Biochemist: The target is the ribonuclease VapC from Gammaproteobacteria: MILLDTHAWVRWLHPEISGKLPERLRSWLEAVDEPLAVSVISALEVAQLVKKGTLTLPLSLPDWFDAALTESAIECLALTPGLLHASTLLPDIHKDPADRIIIATAQARNARLVTVDETIQTYPDLRTVWSL

The starting binder is a nanobody, numbered sequentially along its chain: EVQLVESGGGQVETGGSLRLSCQASGSIASILMVAWFRQRPGKEREFVATIFNSPGRTTYGSSVKGRFTISRDNAKSTVYLQMNSLKPEDTAVYYCYAMSRGGSSWGQGTQVTVSS

Computed backbone of the complex, before any changes:
């Protein structure tokens, strides 16, 4: 399983808005024969960015979610109380609750996490992808 | 990549009809949805209509609902916007947009002018 962080998910779909992914990473994502997923917490982060005006999307948010999840065949992973608890037990390397939930999700699913964040990349028991 | 080419714009009188076409080429298998936007003089670009890859799902802007119809011909890799009961406020440059895995694309636009 390949888990996209919120930033990688938006950049892959909207390089014109959020900047391009590195070319080798983009080509690798197009070619992988593994399920692609995001956490539902990434949907919350996108909604918050749109509300703040820091992210402007060309579609209404409901239509964007349909395109970015259902039509793109990206699985939207639900939260559980056990997963949320696990996120609080992570080392205090990264403070953001949403990023901690994404990290815990990747660990629980034995997924590779696509992230540019060098702080997240230092977590134990976490496989990350950025520099191919 | 996906390239989009719009056509079918022109001049028409109030109450008339036009059909816009958006032909897609390149990596068309990666397209997730196609939409029409318009930019009226002195205004920001605004949403008109969307057609999703999933069967039968379309959405419309409130100002065009009931007058405009978006449709698709997969054999021609073409999306249509049928515009009926045109009004002077429909005068705009109409842009085709495709959201795709790995990126998004805009067409160059086609002018629609609705005279009184």
């Amino acid at each position: 399983m390949i888990l996209l962080d919120t930033h990688a998910w938006v950049r892959w779909l909207h390089p014109e808005i959020s900047g391009k992914l590195p070319e080798r990473l983009r080509s690798w994502l197009e070619a992988v024969d593994e399920p692609l997923a995001v956490s539902v917490i990434s949907a919350l982060e996108v909604a918050q960015l749109v509300k703040k005006g820091t992210l402007t999307l060309p579609l209404s948010l409901p239509d964007w979610f349909d395109a970015a999840l259902t039509e793109s065949a990206i699985e939207c992973l639900a939260l559980t109380p056990g997963l949320l608890h696990a996120s609080t037990l992570l080392p205090d390397i990264h403070k953001d609750p949403a990023d901690r939930i994404i990290i815990a999700t990747a660990q629980a699913r034995n997924a590779r996490l696509v992230t540019v964040d060098e702080t997240i990349q230092t977590y134990p028991d976490l496989r990350t992808v950025w520099s191919l | 990549e996906v390239q989009l080419v719009e056509s079918g714009g022109g001049q028409v009188e109030t109450g008339g009809s036009l059909r816009l076409s958006c032909q897609a080429s390149g990596s068309i298998a990666s397209i997730l949805m196609v939409a029409w936007f318009r930019q009226r003089p002195g205004k920001e670009r605004e949403f008109v209509a969307t057609i999703f890859n999933s069967p039968g799902r379309t959405t419309y802007g409130s100002s065009v609902k009931g007058r405009f119809t978006i449709s698709r011909d997969n054999a021609k890799s073409t999306v249509y916007l049928q515009m009926n009961s045109l009004k002077p406020e429909d005068t705009a440059v109409y842009y085709c947009y495709a959201m795709s895995r790995g990126g998004s694309s805009w067409g160059q636009g086609t002018q629609v002018t609705v005279s009184s």

All structures and binding changes here come from computation, not measurement.

The first variant puts arginine in place of the binder's Pro55, which has no lasting target contact, and threonine in place of Ser104, which hydrogen-bonds to the target's His14 and Leu13 backbone. What happens?

Structural biologist: Predicted affinity increases, and both swaps are kept. Thr104 changes partners, packing against and hydrogen-bonding to the target's Glu16, while Arg55 finds no steady partner. Threonine's extra methyl may improve the fit, but the two effects cannot be separated.

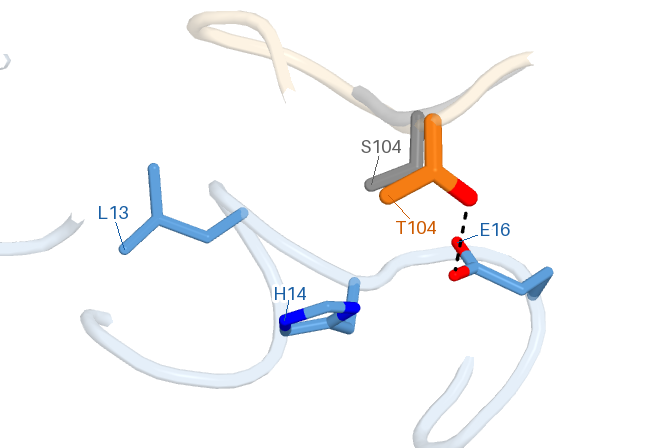
Threonine (orange) in place of Ser104 (gray), with the target's Leu13, His14 and Glu16 in blue. Throughout, dashed lines are the polar contacts of just the one model drawn; some don't hold up in repeat predictions, and the text doesn't count them.

Biochemist: Next come isoleucine in place of Asn53, lysine in place of Ser54 and leucine in place of Arg101. In CDR2, Asn53 and Ser54 hydrogen-bond to the target's Glu71; in CDR3, Arg101 lies against the target's Trp12.

Structural biologist: The combination is predicted to strengthen binding and becomes the best design so far. Ile53 and Lys54 keep their backbone bonds to Glu71, Lys54 also rests against it, and Leu101 still meets Trp12. The binder's Arg55 now touches the target's Thr70 and forms salt bridges with Asp66 and Glu71. That charge pairing plausibly helps, though no single swap can take the credit.

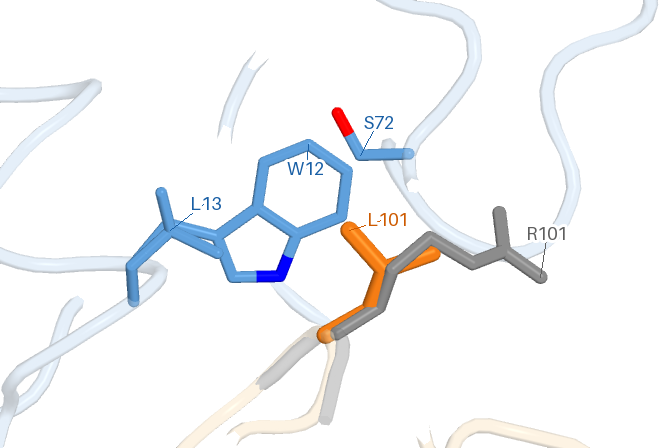
Leucine in place of Arg101, with the target's Trp12, Leu13 and Ser72.

Biochemist: What about alanine in place of that Leu101, which sits against Trp12?

Structural biologist: Predicted affinity is much lower, so leucine stays. Alanine still reaches Trp12, but a lone methyl probably buries much less of the ring.

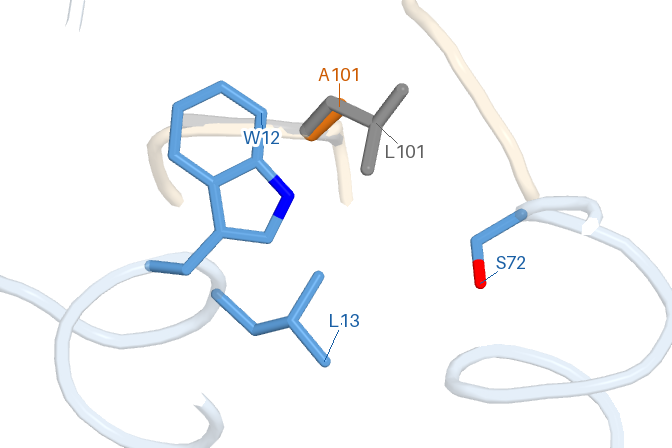
Alanine in place of Leu101, with the target's Trp12, Leu13 and Ser72.

Biochemist: Consider tyrosine in place of Phe52 and proline in place of Met99. Phe52 lies along the target's Asp63, Asp66, Ala67 and Glu71, and Met99 nestles among its Leu13, Trp64, Ala67 and Ala68.

Structural biologist: The pair is predicted to be severely damaging. No reliable bound arrangement emerges, so any explanation is conjecture. Proline may bend CDR3 and leave a hydrophobic patch uncovered, or tyrosine's hydroxyl may crowd the target helix.

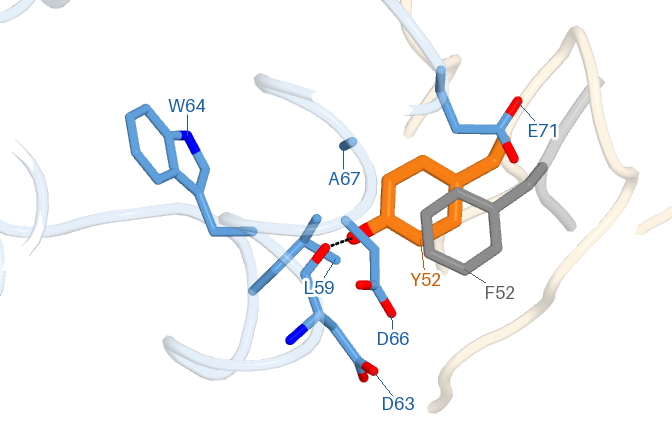
Tyrosine in place of Phe52, with the target's Leu59, Asp63, Trp64, Asp66, Ala67 and Glu71.

Biochemist: And valine in place of Gly103, whose backbone hydrogen-bonds to that of the target's Trp12?

Structural biologist: Predicted affinity decreases sharply. Valine loses that bond and only grazes the target's Leu13 and Pro15. Elsewhere, the binder's Ile53, Met99 and Trp106 lose contact with the target's Glu71, Ala68 and Pro58, respectively. The loop may need glycine's small size or backbone freedom to seat properly.

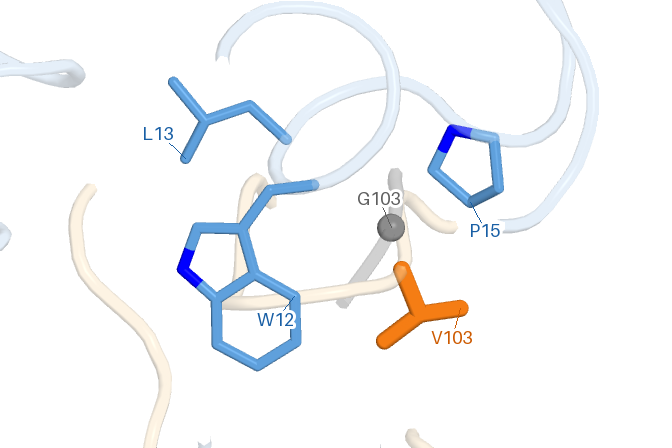
Valine in place of Gly103, with the target's Trp12, Leu13 and Pro15.

Biochemist: Another variant has arginine in place of Leu32, a CDR1 residue touching the target's Glu71 and Ser72, and aspartate in place of Leu101, the partner of Trp12.

Structural biologist: That is predicted to weaken binding greatly, and the binder cannot be placed with confidence. Both swaps put charges where leucines lie against the target, so the cost of stripping away their water is a possible cause.

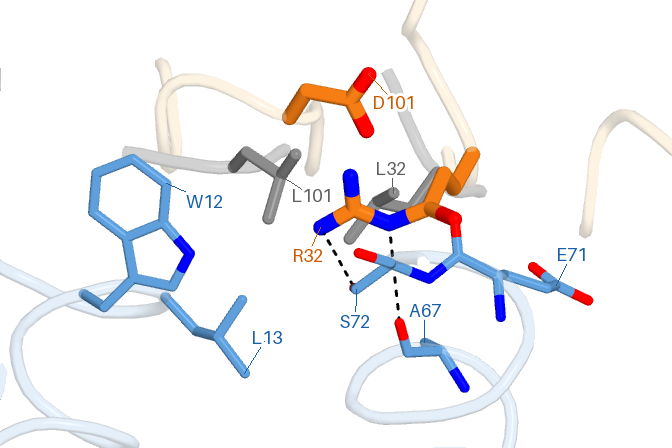
Arginine in place of Leu32 and aspartate in place of Leu101, with the target's Trp12, Leu13, Ala67, Glu71 and Ser72.

Biochemist: Now take tryptophan in place of Ala35, with lysine in place of both Phe52 and Thr104. Ala35 just brushes the target's Leu59, Phe52 covers the helix around Ala67, and Thr104 bonds to Glu16.

Structural biologist: Predicted affinity is far lower, with no trustworthy model of the complex. Tryptophan may be too bulky, and lysine may be a poor substitute for a flat ring despite the nearby acids. The blame cannot be assigned to one swap.

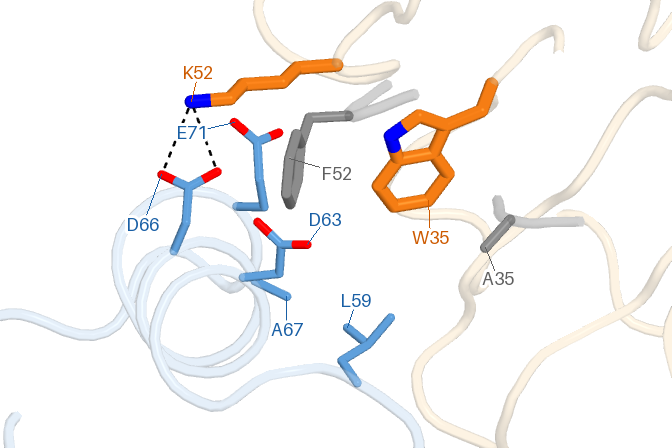
Lysine in place of Phe52 and tryptophan in place of Ala35, with the target's Leu59, Asp63, Asp66, Ala67 and Glu71.

Biochemist: How does leucine fare in place of Gly103, the backbone partner of the target's Trp12?

Structural biologist: It is predicted to be highly damaging. Like valine, it only skims Leu13 and Pro15, forfeits the Trp12 bond and loses the same contacts elsewhere. The trouble therefore seems broader than valine's branching close to the backbone.

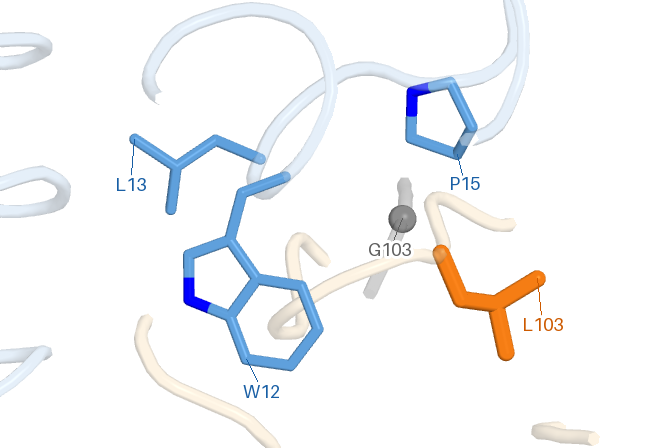
Leucine in place of Gly103, with the target's Trp12, Leu13 and Pro15.

Biochemist: What about alanine in place of Met33, which rests on the target's Leu59?

Structural biologist: Predicted affinity is higher, making this the best design so far. Ala33 itself scarcely reaches the target's Ala67. However, the binder's framework Phe37 now meets Leu59, and its Thr50 hydrogen-bonds to the target's Asp63. Removing bulk probably lets these neighbours settle closer.

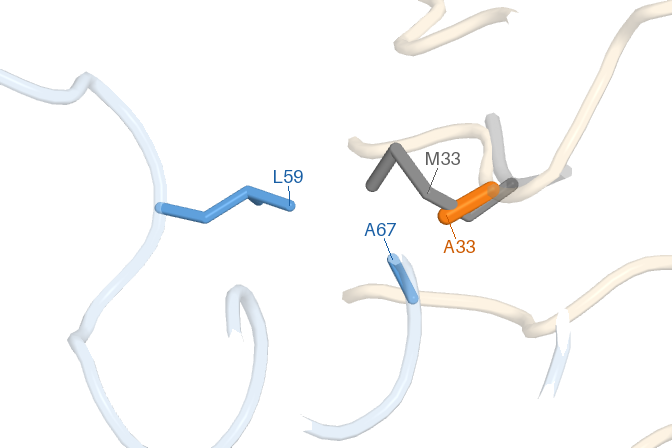
Alanine in place of Met33, with the target's Leu59 and Ala67.

Biochemist: On that design come isoleucine in place of Leu32, histidine in place of Arg55 and phenylalanine in place of Gly102. Leu32 touches the target's Ala67, Glu71 and Ser72, Arg55 bridges its Asp66 and Glu71, and Gly102 now makes the backbone bond to Trp12.

Structural biologist: Together they are predicted to weaken binding severely, leaving the binder's position uncertain. Histidine, shorter and mostly neutral, is unlikely to keep those salt bridges, and phenylalanine may distort CDR3. Isoleucine could also contribute.

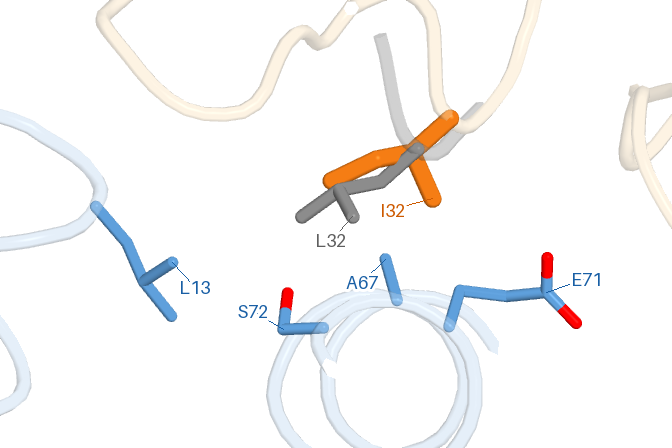
Isoleucine in place of Leu32, with the target's Leu13, Ala67, Glu71 and Ser72.

Biochemist: Next are lysine in place of Arg55, phenylalanine in place of Tyr97 and lysine in place of Thr104. On the target, Arg55 pairs with Asp66 and Glu71, Tyr97 covers Pro58 and Leu59, and Thr104 bonds to Glu16.

Structural biologist: Predicted affinity decreases steeply. Lys55 stays against Thr70 but loses the salt bridges. Phe97 keeps its partners, yet the binder's Phe37 and Trp106 lose their hold on that patch. New salt bridges, from Lys104 to Glu16 and from the binder's Arg57 to the target's Asp63, do not compensate. Arginine's broad charged tip may span the acids better than lysine's, though that swap is not isolated.

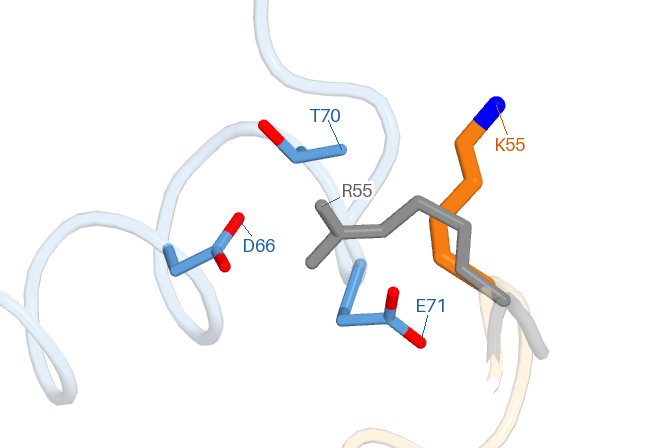
Lysine in place of Arg55, with the target's Asp66, Thr70 and Glu71.

Biochemist: Suppose leucine goes in place of both Phe52 and the binder's Thr59, and threonine in place of Gly103. Phe52 lines the target helix, Thr59 hydrogen-bonds to its Asp63, and Gly103 now only brushes Trp12, Leu13 and Pro15.

Structural biologist: This variant is predicted to be very damaging, and its contacts are too uncertain to read. Losing Gly103 is a reasonable suspect given the earlier swaps there, but losing the ring at 52 or the hydroxyl at 59 could matter too.

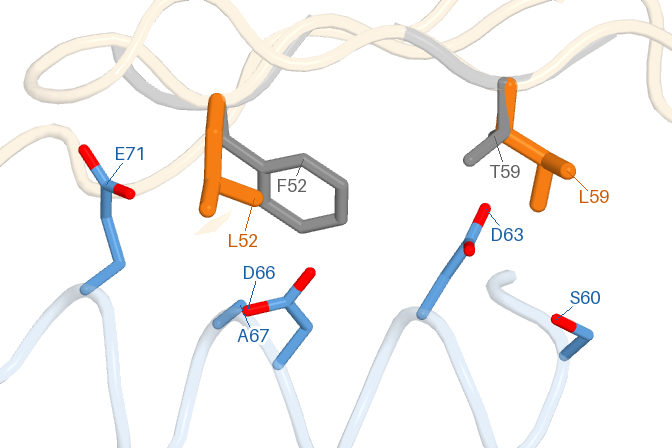
Leucine in place of Phe52 and Thr59, laid onto the earlier design's pose, with the target's Ser60, Asp63, Asp66, Ala67 and Glu71.

Biochemist: What of threonine in place of Arg55, alanine in place of Ser100 and aspartate in place of Thr104? Arg55 has its salt bridges, Ser100 hardly meets the target's Leu13, and Thr104 engages Glu16.

Structural biologist: Predicted affinity is lower. Thr55 hydrogen-bonds to Glu71 but cannot form salt bridges, Ala100 stays marginal, and Asp104 trades Glu16 for the target's His14. The binder's Thr50 also loses Asp63. Making the binder more negative beside these acids is a plausible cause.

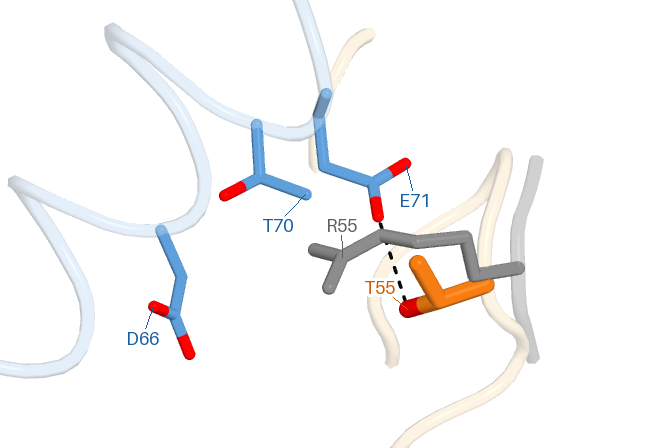
Threonine in place of Arg55, with the target's Asp66, Thr70 and Glu71.

Biochemist: And asparagine in place of Leu32, which lies against the target's Ala67, Glu71 and Ser72?

Structural biologist: It is predicted to weaken binding. Asparagine still touches Ala67 and Glu71, and adds hydrogen bonds to Ser72 and the Ala67 backbone. Those bonds may not repay the cost of taking an amide out of water.

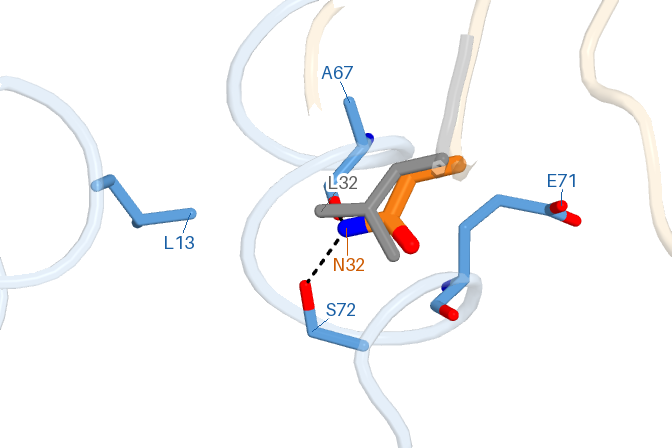
Asparagine in place of Leu32, with the target's Leu13, Ala67, Glu71 and Ser72.

Biochemist: How about isoleucine alone in place of Leu32, at that same patch?

Structural biologist: Predicted affinity decreases greatly. Isoleucine keeps Ala67 and Glu71 but loses Ser72, and the target's Asp63 exchanges its bond with the binder's Thr50 for a salt bridge with Arg57. Branching nearer the backbone probably fits less well, although these modest changes do not fully explain so large an effect.

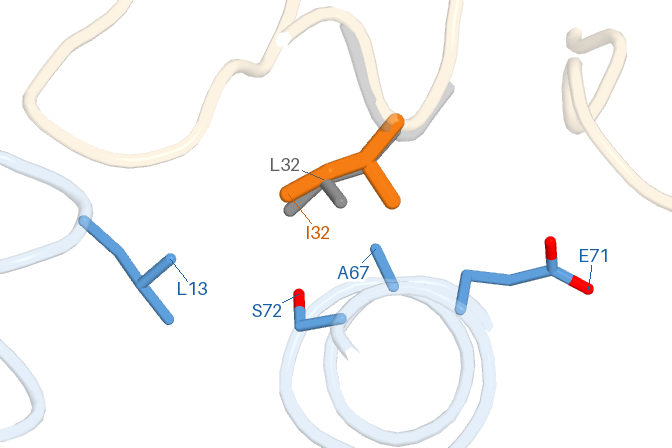
Isoleucine in place of Leu32, with the target's Leu13, Ala67, Glu71 and Ser72.

Biochemist: Which design is best overall?

Structural biologist: The one carrying Ala33, Ile53, Lys54, Arg55, Leu101 and Thr104, whose predicted affinity is far higher than the starting binder's and whose interface is confidently modelled: EVQLVESGGGQVETGGSLRLSCQASGSIASILAVAWFRQRPGKEREFVATIFIKRGRTTYGSSVKGRFTISRDNAKSTVYLQMNSLKPEDTAVYYCYAMSLGGTSWGQGTQVTVSS

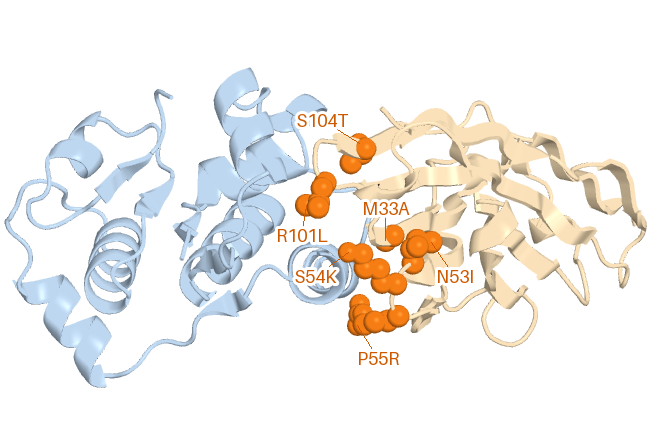
The final complex, with the target pale blue, the binder pale orange and side chains that differ from the start as orange spheres.

Biochemist: So what does this target want from a binder?

Structural biologist: Along its acidic helix, from Asp63 to Glu71, the predictions favor Phe52's ring, salt bridges from Arg55 and Arg57, hydroxyls at 50 and 59, and backbone bonds from 53 to 55. Many of those roles rest on modelled contacts or combined swaps, as does Thr104's bond to the target's Glu16.

They also favor nonpolar cover: Met99 among the target's Leu13, Trp64, Ala67 and Ala68, and the aromatic Phe37, Tyr97 and Trp106 around its Pro58 loop. Single swaps give the clearest preferences: leucine at binder positions 32 and 101, a small alanine at 33 and glycine at 103. The predictions argue against bulk at 103, shrinking 101, isoleucine or asparagine at 32 and, less certainly, giving up Phe52 or Arg55.